# Mutating a minibinder against a Paenibacillus BclA C-terminal domain

An exposed β-strand poses two chemical problems for a binder: its backbone needs hydrogen-bonding partners, and the polar and oily side chains around it need neighbors of suitable size and character. The target here was such a site on a BclA C-terminal domain-containing protein from Paenibacillus. All structures and outcomes were computational, so prediction rather than assay decided each comparison.

Target sequence: MADFIFVNFVLVPGEVITNGSPIRIGDGIVTQQGSAIVRNNDTELNLTQAGFYLVNYSVSNFTPGNTRIETIINLRNTNLNETLAIGPSSTVSGDTVATAASTEILQAFSGINNIFKVLNHSNNNLTEGARINLTIFKIA

Starting binder, 66 residues: MYSLRILLKAKNPEKAKEKIIKILGPIADTPKIEKEGKITTYIFEDIENQEKAQKAAIEVIRELLQ

Modelled complex:
């Protein structure tokens, strides 16, 4: 069986994740298998083994602002203070309730900390009722 | 529309690009390509749905491991 992690949670009353802030994917772990993907803290996972990971995520049931919402996934080398992956992830429709979703192939490297985070770069707050789903599988 | 992003450091960057484009070209427009040092990120933003993106991602991984 592949090493994996499954994160799923809904923002609670009073919770706000402001634009630019990390999503608490470390607090929403439902299940995991193996040691290749481990929790560092409330907002960070570590990809502890070199190789290829398949990531699927969605952030749903949120109110879009008057602009598009983008969720950015960062993979950082904290030992070198280097950002390895930045870019637009997904876009949302013009609906009153939206979903941002993406699939990623991420290569993790030996000898560094491969820190995985999800940031809210949607130009809006994520508030109560927003649902986060994230799966990561180590494929190779 | 659905997106697929691929972040990697290829042993042979031109061969990897060829394989990625061969797989993704039929289902997406020309990717945005970003480089940071030795790491290349391919960004495909116009894939029809999640199933197509996931199938393509698995095929890319399989080809890159050869």
């Amino acid at each position: 069986m592949a090493d994996f992690i499954f994160v799923n949670f809904v923002l609670v009353p009073g919770e706000v994740i402001t634009n630019g802030s990390p999503i608490r994917i470390g607090d929403g772990i439902v299940t995991q298998q193996g040691s290749a993907i481990v929790r560092n803290n409330d907002t960070e996972l570590n990809l502890t083994q070199a190789g290829f990971y398949l990531v699927n995520y969605s952030v749903s049931n949120f109110t879009p602002g008057n602009t598009r919402i983008e969720t950015i996934i960062n993979l950082r080398n904290t030992n070198l203070n280097e950002t390895l992956a930045i870019g637009p992830s997904s876009t949302v429709s013009g609906d009153t309730v939206a979903t941002a979703a993406s699939t990623e192939i991420l290569q993790a490297f030996s000898g560094i900390n491969n820190i995985f985070k999800v940031l809210n770069h949607s130009n809006n707050n994520l508030t109560e009722g927003a649902r986060i789903n994230l799966t990561i599988f180590k494929i190779a | 529309m659905y997106s697929l992003r691929i972040l990697l450091k290829a042993k042979n960057p031109e061969k990897a690009k060829e394989k990625i484009i061969k797989i993704l070209g039929p289902i997406a427009d020309t990717p945005k390509i970003e480089k940071e040092g030795k790491i290349t990120t391919y960004i495909f933003e116009d894939i029809e749905n999640q199933e197509k993106a996931q199938k393509a991602a698995i095929e890319v991984i399989r080809e890159l491991l050869q």

In the starting model, the binder's first strand paired with target Thr103, Ile105 and Gln107, while its second helix lay against target Phe52, Ile105 and Ile139. A script chose the mutations, applying each set to the best design so far.

## Ser3 to His, Arg5 to Asn, Val60 to Gly

In the binder's first strand, Ser3 hydrogen-bonded to target Ser102, and Arg5 formed a salt bridge with target Glu104. Helical Val60 rested on target Ile105. The mutant's predicted interface was far worse than the starting design's.

No reliable pose emerged. Asparagine cannot form a salt bridge and glycine tends to destabilize helices, but the three effects could not be separated.

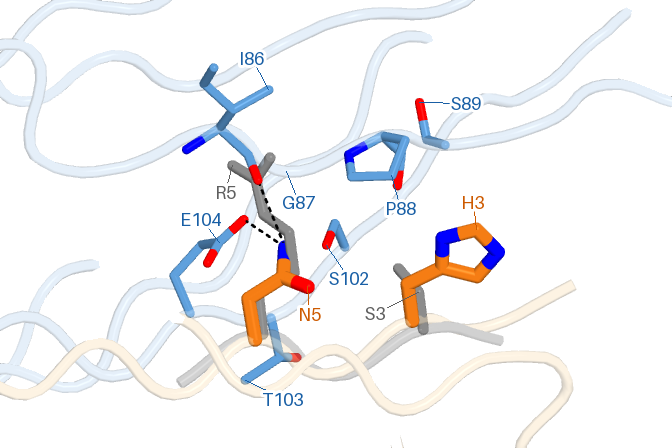
Binder Arg5 to Asn and Ser3 to His near target Ser102, Thr103 and Glu104, with old side chains gray, new ones orange and target residues blue. Here and below, any dashes link polar atoms that lie close in one sampled model; the text goes by what most predictions agree on, which may be fewer bonds.

## Ser3 to Thr, Leu4 to Phe, Leu7 to Ala

Along that strand, Ser3 bonded to target Ser102, Leu4 touched target Thr103, and Leu7 lay against target Leu84 and Leu106. With these mutations, binding was predicted to fall sharply.

The binder could not be placed with confidence. Shrinking Leu7 may have removed useful hydrophobic contact, though this was not tested alone.

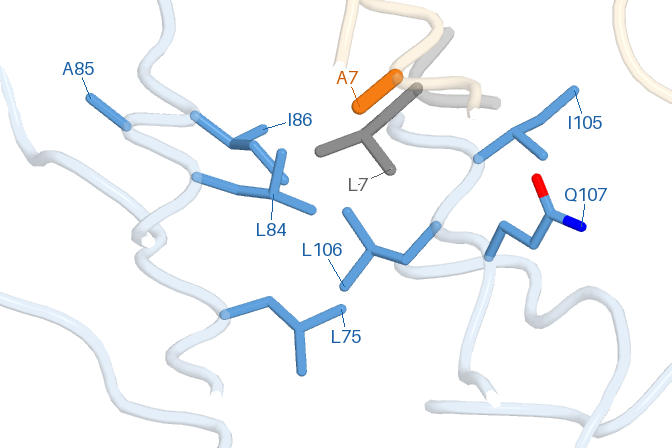
Binder Leu7 to Ala near target Leu84 and Leu106.

## Leu7 to Glu, Leu8 to Tyr

Binder Leu7 contacted the two target leucines, and its neighbor Leu8 touched target Gln107. The mutations appeared to impair modelled binding severely.

The pose was again uncertain. Burying a carboxylate among leucines is costly, which offered one possible explanation.

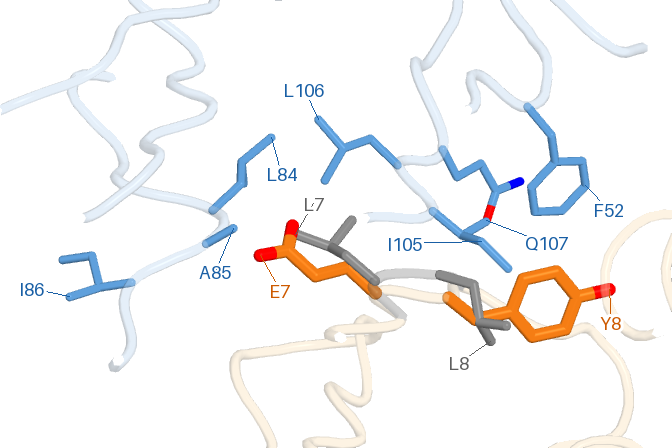
Binder Leu7 to Glu and Leu8 to Tyr, overlaid on the earlier design's pose, near target Phe52, Leu106 and Gln107.

## Glu34 to Pro, Glu45 to Leu

Glu34, in the binder's second strand, grazed target Ile86, and loop residue Glu45 grazed target Pro88. We estimated computationally that the pair greatly diminished binding.

No dependable complex formed, and such faint contacts did not explain why. Proline lacks a backbone NH and may have disrupted the binder's own sheet.

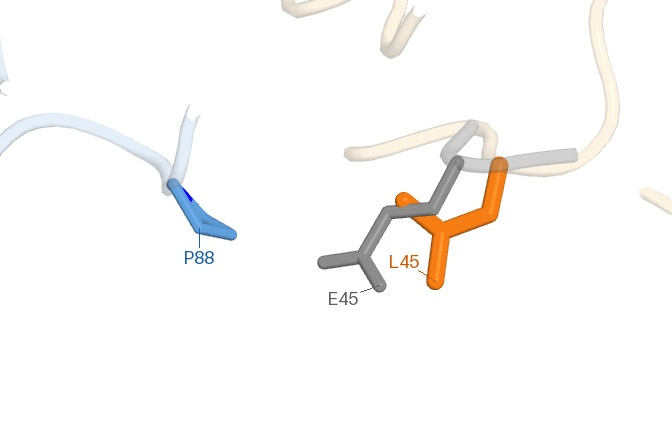
Binder Glu45 to Leu near target Pro88.

## Tyr2 to Phe, Leu7 to Thr

Binder loop residue Tyr2 lay along target Ala101 to Thr103 and made hydrogen bonds there, while Leu7 met target Leu84 and Leu106. We expected far weaker binding from this mutant than from the starting design.

Its placement was unresolved. Losing tyrosine's hydroxyl, leucine's hydrophobic reach, or both could have been responsible.

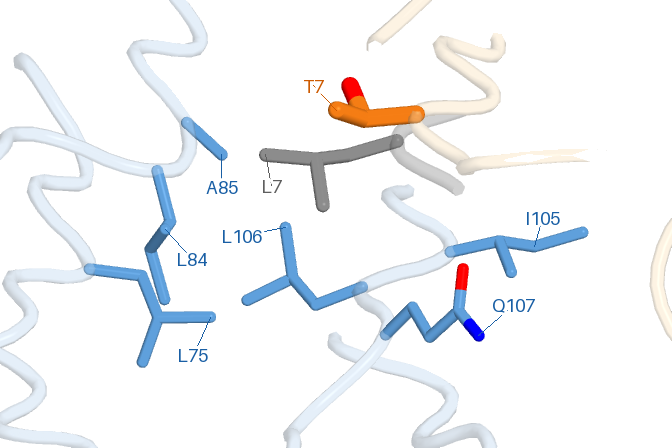
Binder Leu7 to Thr near target Leu84 and Leu106.

## Leu4 to Phe, Glu36 to Lys

Binder Leu4 touched target Thr103, and second-strand Glu36 only brushed target Thr83. The predicted interface was better than the starting design's, and both mutations were carried forward.

Phe4 reached target Ile105 as well as Thr103, whereas Lys36 found no steady partner. Binder Arg5 lost contact with target Pro88, and Leu7 with target Leu84. The ring's wider coverage or the charge reversal may have helped. Phe4 had also been in the second mutant, suggesting that its companions caused that loss.

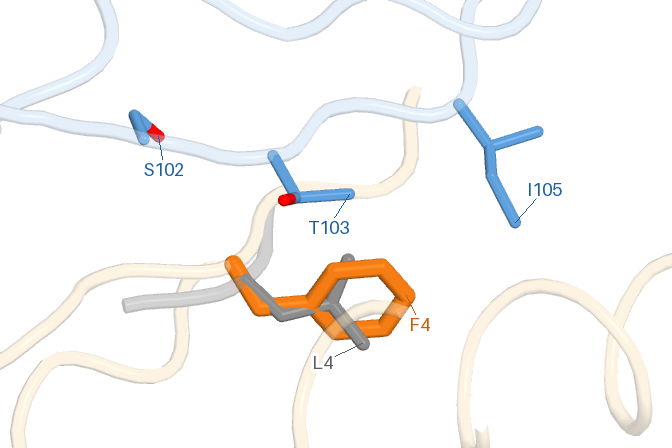
Binder Leu4 to Phe near target Thr103 and Ile105.

## Lys36 to Glu, Ala57 to Met

Binder Lys36 had no lasting target contact, and helical Ala57 sat against target Ile105. Applying these mutations sent predicted binding steeply down.

There was no trustworthy pose. Methionine may have crowded a space that suited alanine, although the restored negative charge could also have mattered.

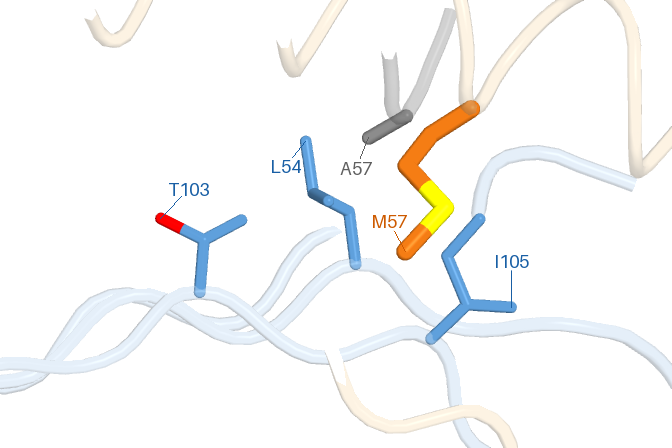
Binder Ala57 to Met near target Leu54, Thr103 and Ile105.

## Leu8 to Thr, Lys36 to Ser

Binder Leu8 now only skimmed target Phe52 and Gln107, and Lys36 remained unengaged. The pair appeared to damage predicted binding badly.

The complex was poorly defined, and the old contacts gave little explanation. Leu8 might have supported the binder's fold, or Lys36 might have contributed through its charge.

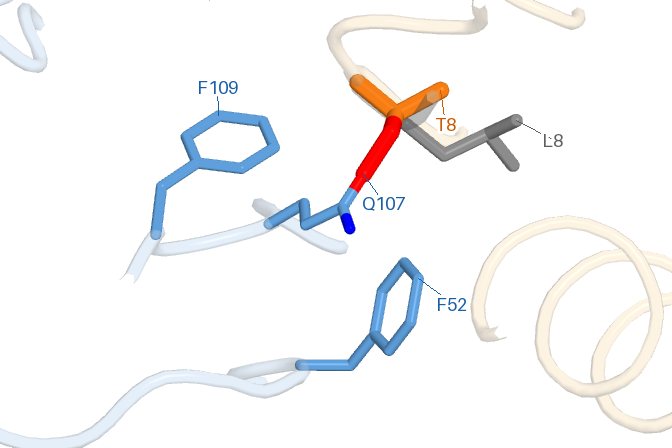
Binder Leu8 to Thr near target Phe52, Gln107 and Phe109.

## Ile43 to Asn, Glu45 to Asp

Ile43, in the binder's third strand, was in marginal contact with target Pro88, and Glu45 now formed a salt bridge with target Arg68. Our model estimated that the mutations boosted binding, and both were kept.

Asn43 settled against Pro88, as did binder Arg5. Asp45 gave up the salt bridge and just grazed target Thr91. A closer fit around the proline may have outweighed the lost ion pair.

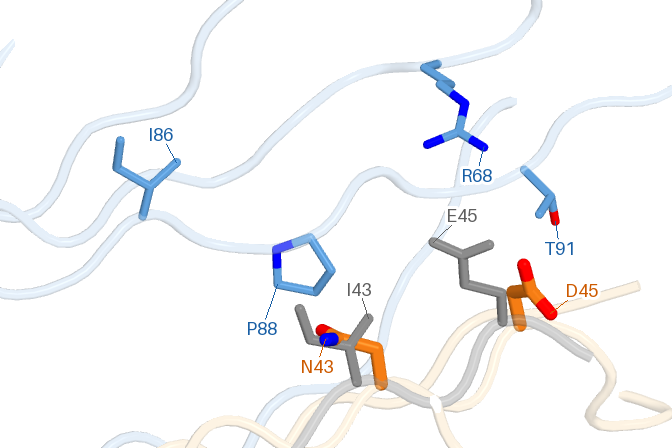
Binder Ile43 to Asn and Glu45 to Asp near target Arg68, Pro88 and Thr91.

## Leu7 to Tyr, Lys9 to Arg, Asn43 to Leu

Binder Leu7 touched target Ala85 and Leu106. Loop residue Lys9 lay on target Phe109 and made a backbone hydrogen bond to target Gln107, while Asn43 met target Pro88. We expected this mutant to bind far more weakly than the best design so far.

Tyr7 contacted target Glu104 and Leu106, Arg9 kept lysine's contacts, and Leu43 left Pro88. Contacts both appeared and disappeared elsewhere, so no single cause stood out.

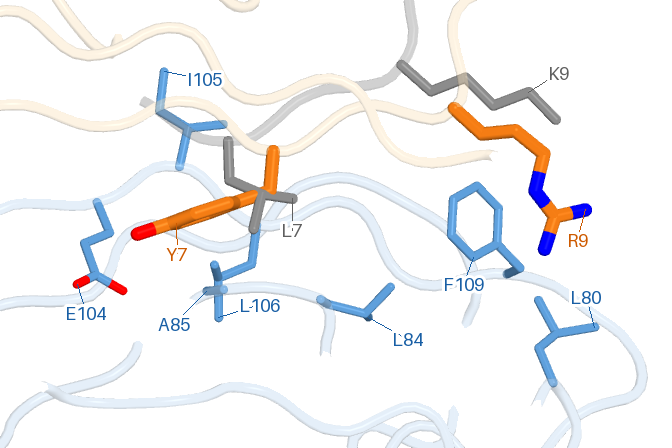
Binder Leu7 to Tyr and Lys9 to Arg near target Glu104, Leu106 and Phe109.

## Leu7 to Tyr, Lys9 to Arg

Binder Leu7, beside target Ala85 and Leu106, and Lys9, on target Phe109, were mutated with Asn43 left in place. The predicted interface was far worse than that of the best design so far.

The drop therefore did not require Leu43. Arg9 again behaved like lysine, but Tyr7 lost its backbone pairing with target Gln107, making tyrosine the likelier cause.

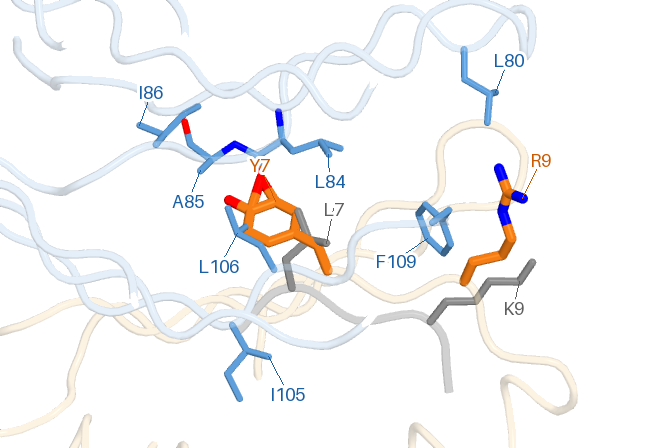
Binder Leu7 to Tyr and Lys9 to Arg near target Ala85, Leu106 and Phe109.

## Leu7 to Tyr, Ile61 to Leu

Binder Leu7 lay against target Ala85 and Leu106, and helical Ile61 against target Ile105 and Ile139. With both replaced, computed binding went far down.

Tyr7 touched target Leu84 and Leu106 with its backbone pairing intact, and Leu61 added target Phe52. The contacts did not explain the loss, but all three Tyr7 mutants had fared poorly, suggesting that the bulky phenol fitted badly.

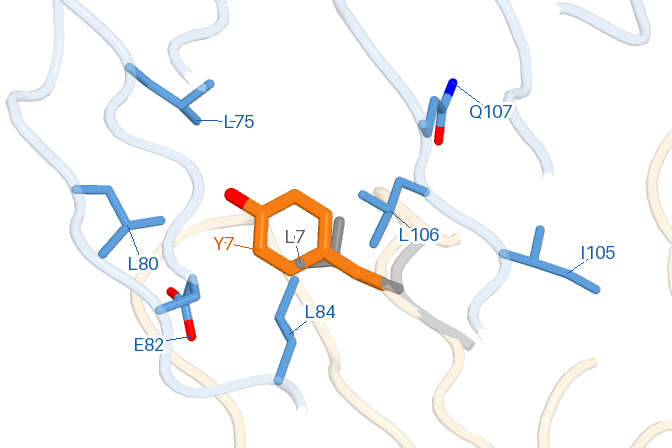
Binder Leu7 to Tyr near target Leu84 and Leu106.

## Asn43 to Leu, Ala53 to Leu, Ile61 to Leu

Binder Asn43 rested on target Pro88. In the second helix, Ala53 scarcely reached target Thr103, and Ile61 met target Ile105 and Ile139. The mutations appeared to improve modelled binding, and all three were carried forward.

Leu43 held Pro88, Leu53 packed against Thr103, and Leu61 added target Leu54 to isoleucine's contacts. Binder Ser3 paired backbone to backbone with target Ala101. Fuller hydrophobic packing plausibly helped, though no leucine could be credited alone.

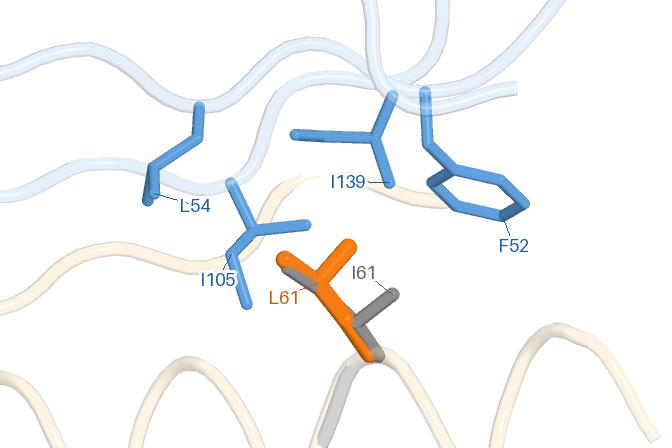
Binder Ile61 to Leu among target Phe52, Leu54, Ile105 and Ile139.

## Leu7 to Thr, Lys36 to Glu

Binder Leu7 touched target Leu106. Lys36 now lay against target Glu82 and Leu84 and hydrogen-bonded to the target Thr83 backbone. We estimated from the model that the pair diminished binding.

Thr7 preserved the strand pairing but lost Leu106, and Glu36 merely brushed Thr83. Lost packing, or repulsion from Glu82, could have accounted for the decline.

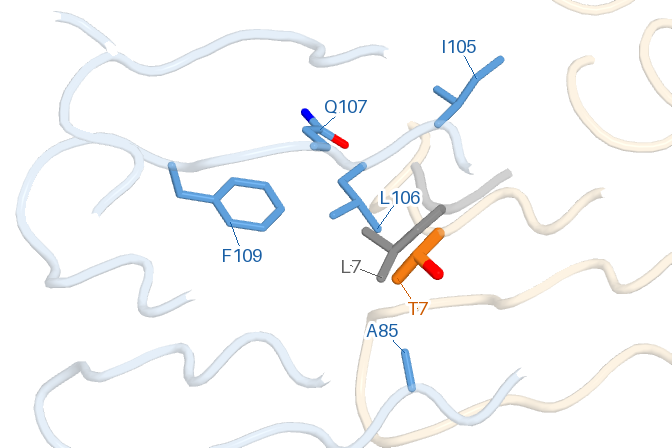
Binder Leu7 to Thr near target Ile105, Leu106 and Gln107.

## Leu8 to Ile, Lys9 to Arg, Asp45 to Glu

Binder Leu8 skimmed target Phe52 and Gln107, Lys9 lay on target Phe109, and Asp45 grazed target Ser89. We expected binding on par with the best design so far, which stayed in place.

Ile8 packed against Phe52, Arg9 matched lysine's contacts, and Glu45 restored the salt bridge with target Arg68. These additions brought no evident net benefit.

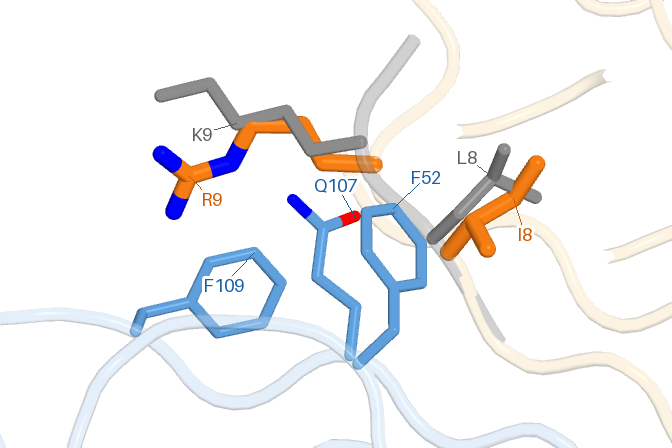
Binder Lys9 to Arg and Leu8 to Ile near target Phe52, Gln107 and Phe109.

## Leu8 to Ile, Lys9 to Arg

Binder Leu8, near target Phe52, and Lys9, on target Phe109, were mutated with Asp45 retained. The predicted interface was about equal to that of the best design so far, and neither mutation was kept.

Ile8 again met Phe52, and Arg9 met Phe109. The similar outcome with either acid at position 45 suggested that the Arg68 salt bridge mattered little. Tolerance of Arg9 also strengthened the case against Tyr7.

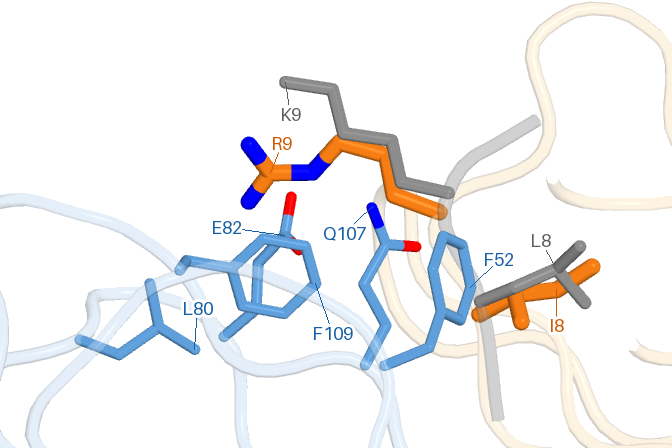
Binder Lys9 to Arg and Leu8 to Ile beside target Phe52, Gln107 and Phe109.

## The final design

The best design overall carried Leu4 to Phe, Glu36 to Lys, Ile43 to Leu, Glu45 to Asp, Ala53 to Leu and Ile61 to Leu. Its interface was confidently modelled and predicted to be far better than the starting one.

Final binder: MYSFRILLKAKNPEKAKEKIIKILGPIADTPKIEKKGKITTYLFDDIENQEKLQKAAIEVLRELLQ

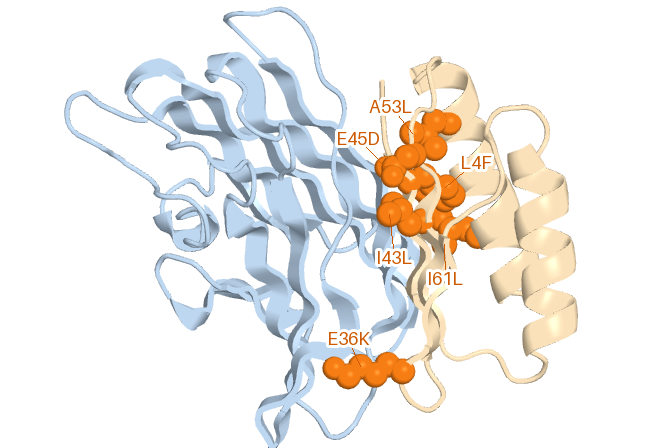
The final complex, with the target pale blue, the binder pale orange and side chains that differ from the start as orange spheres.

## What this target wants from a binder

The predictions favored a binder strand paired with target Ala101 through Gln107. Along it, binder Ser3 offered a small hydroxyl to target Ser102, Phe4 covered target Thr103 and Ile105, Arg5 countered target Glu104, and Leu7 met target Leu106.

Beside that strand, the favored helix presented aliphatic side chains at binder positions 53, 60, 61, 64 and 65 to target Phe52, Leu54, Thr103, Ile105 and Ile139. Binder Lys36 suited the surface near target Glu82, and Leu43 or Asn43 could cover target Pro88. Leucine or isoleucine at binder position 8, lysine or arginine at 9, and either acid at 45 were tolerated.

The predictions argued most consistently against replacing binder Leu7, since every mutant with alanine, threonine, glutamate or tyrosine there fared worse. Losing Lys36 or Arg5, or introducing Pro34, Met57 or Gly60, also accompanied predicted losses. All of these came with other mutations, so each warning remained an inference.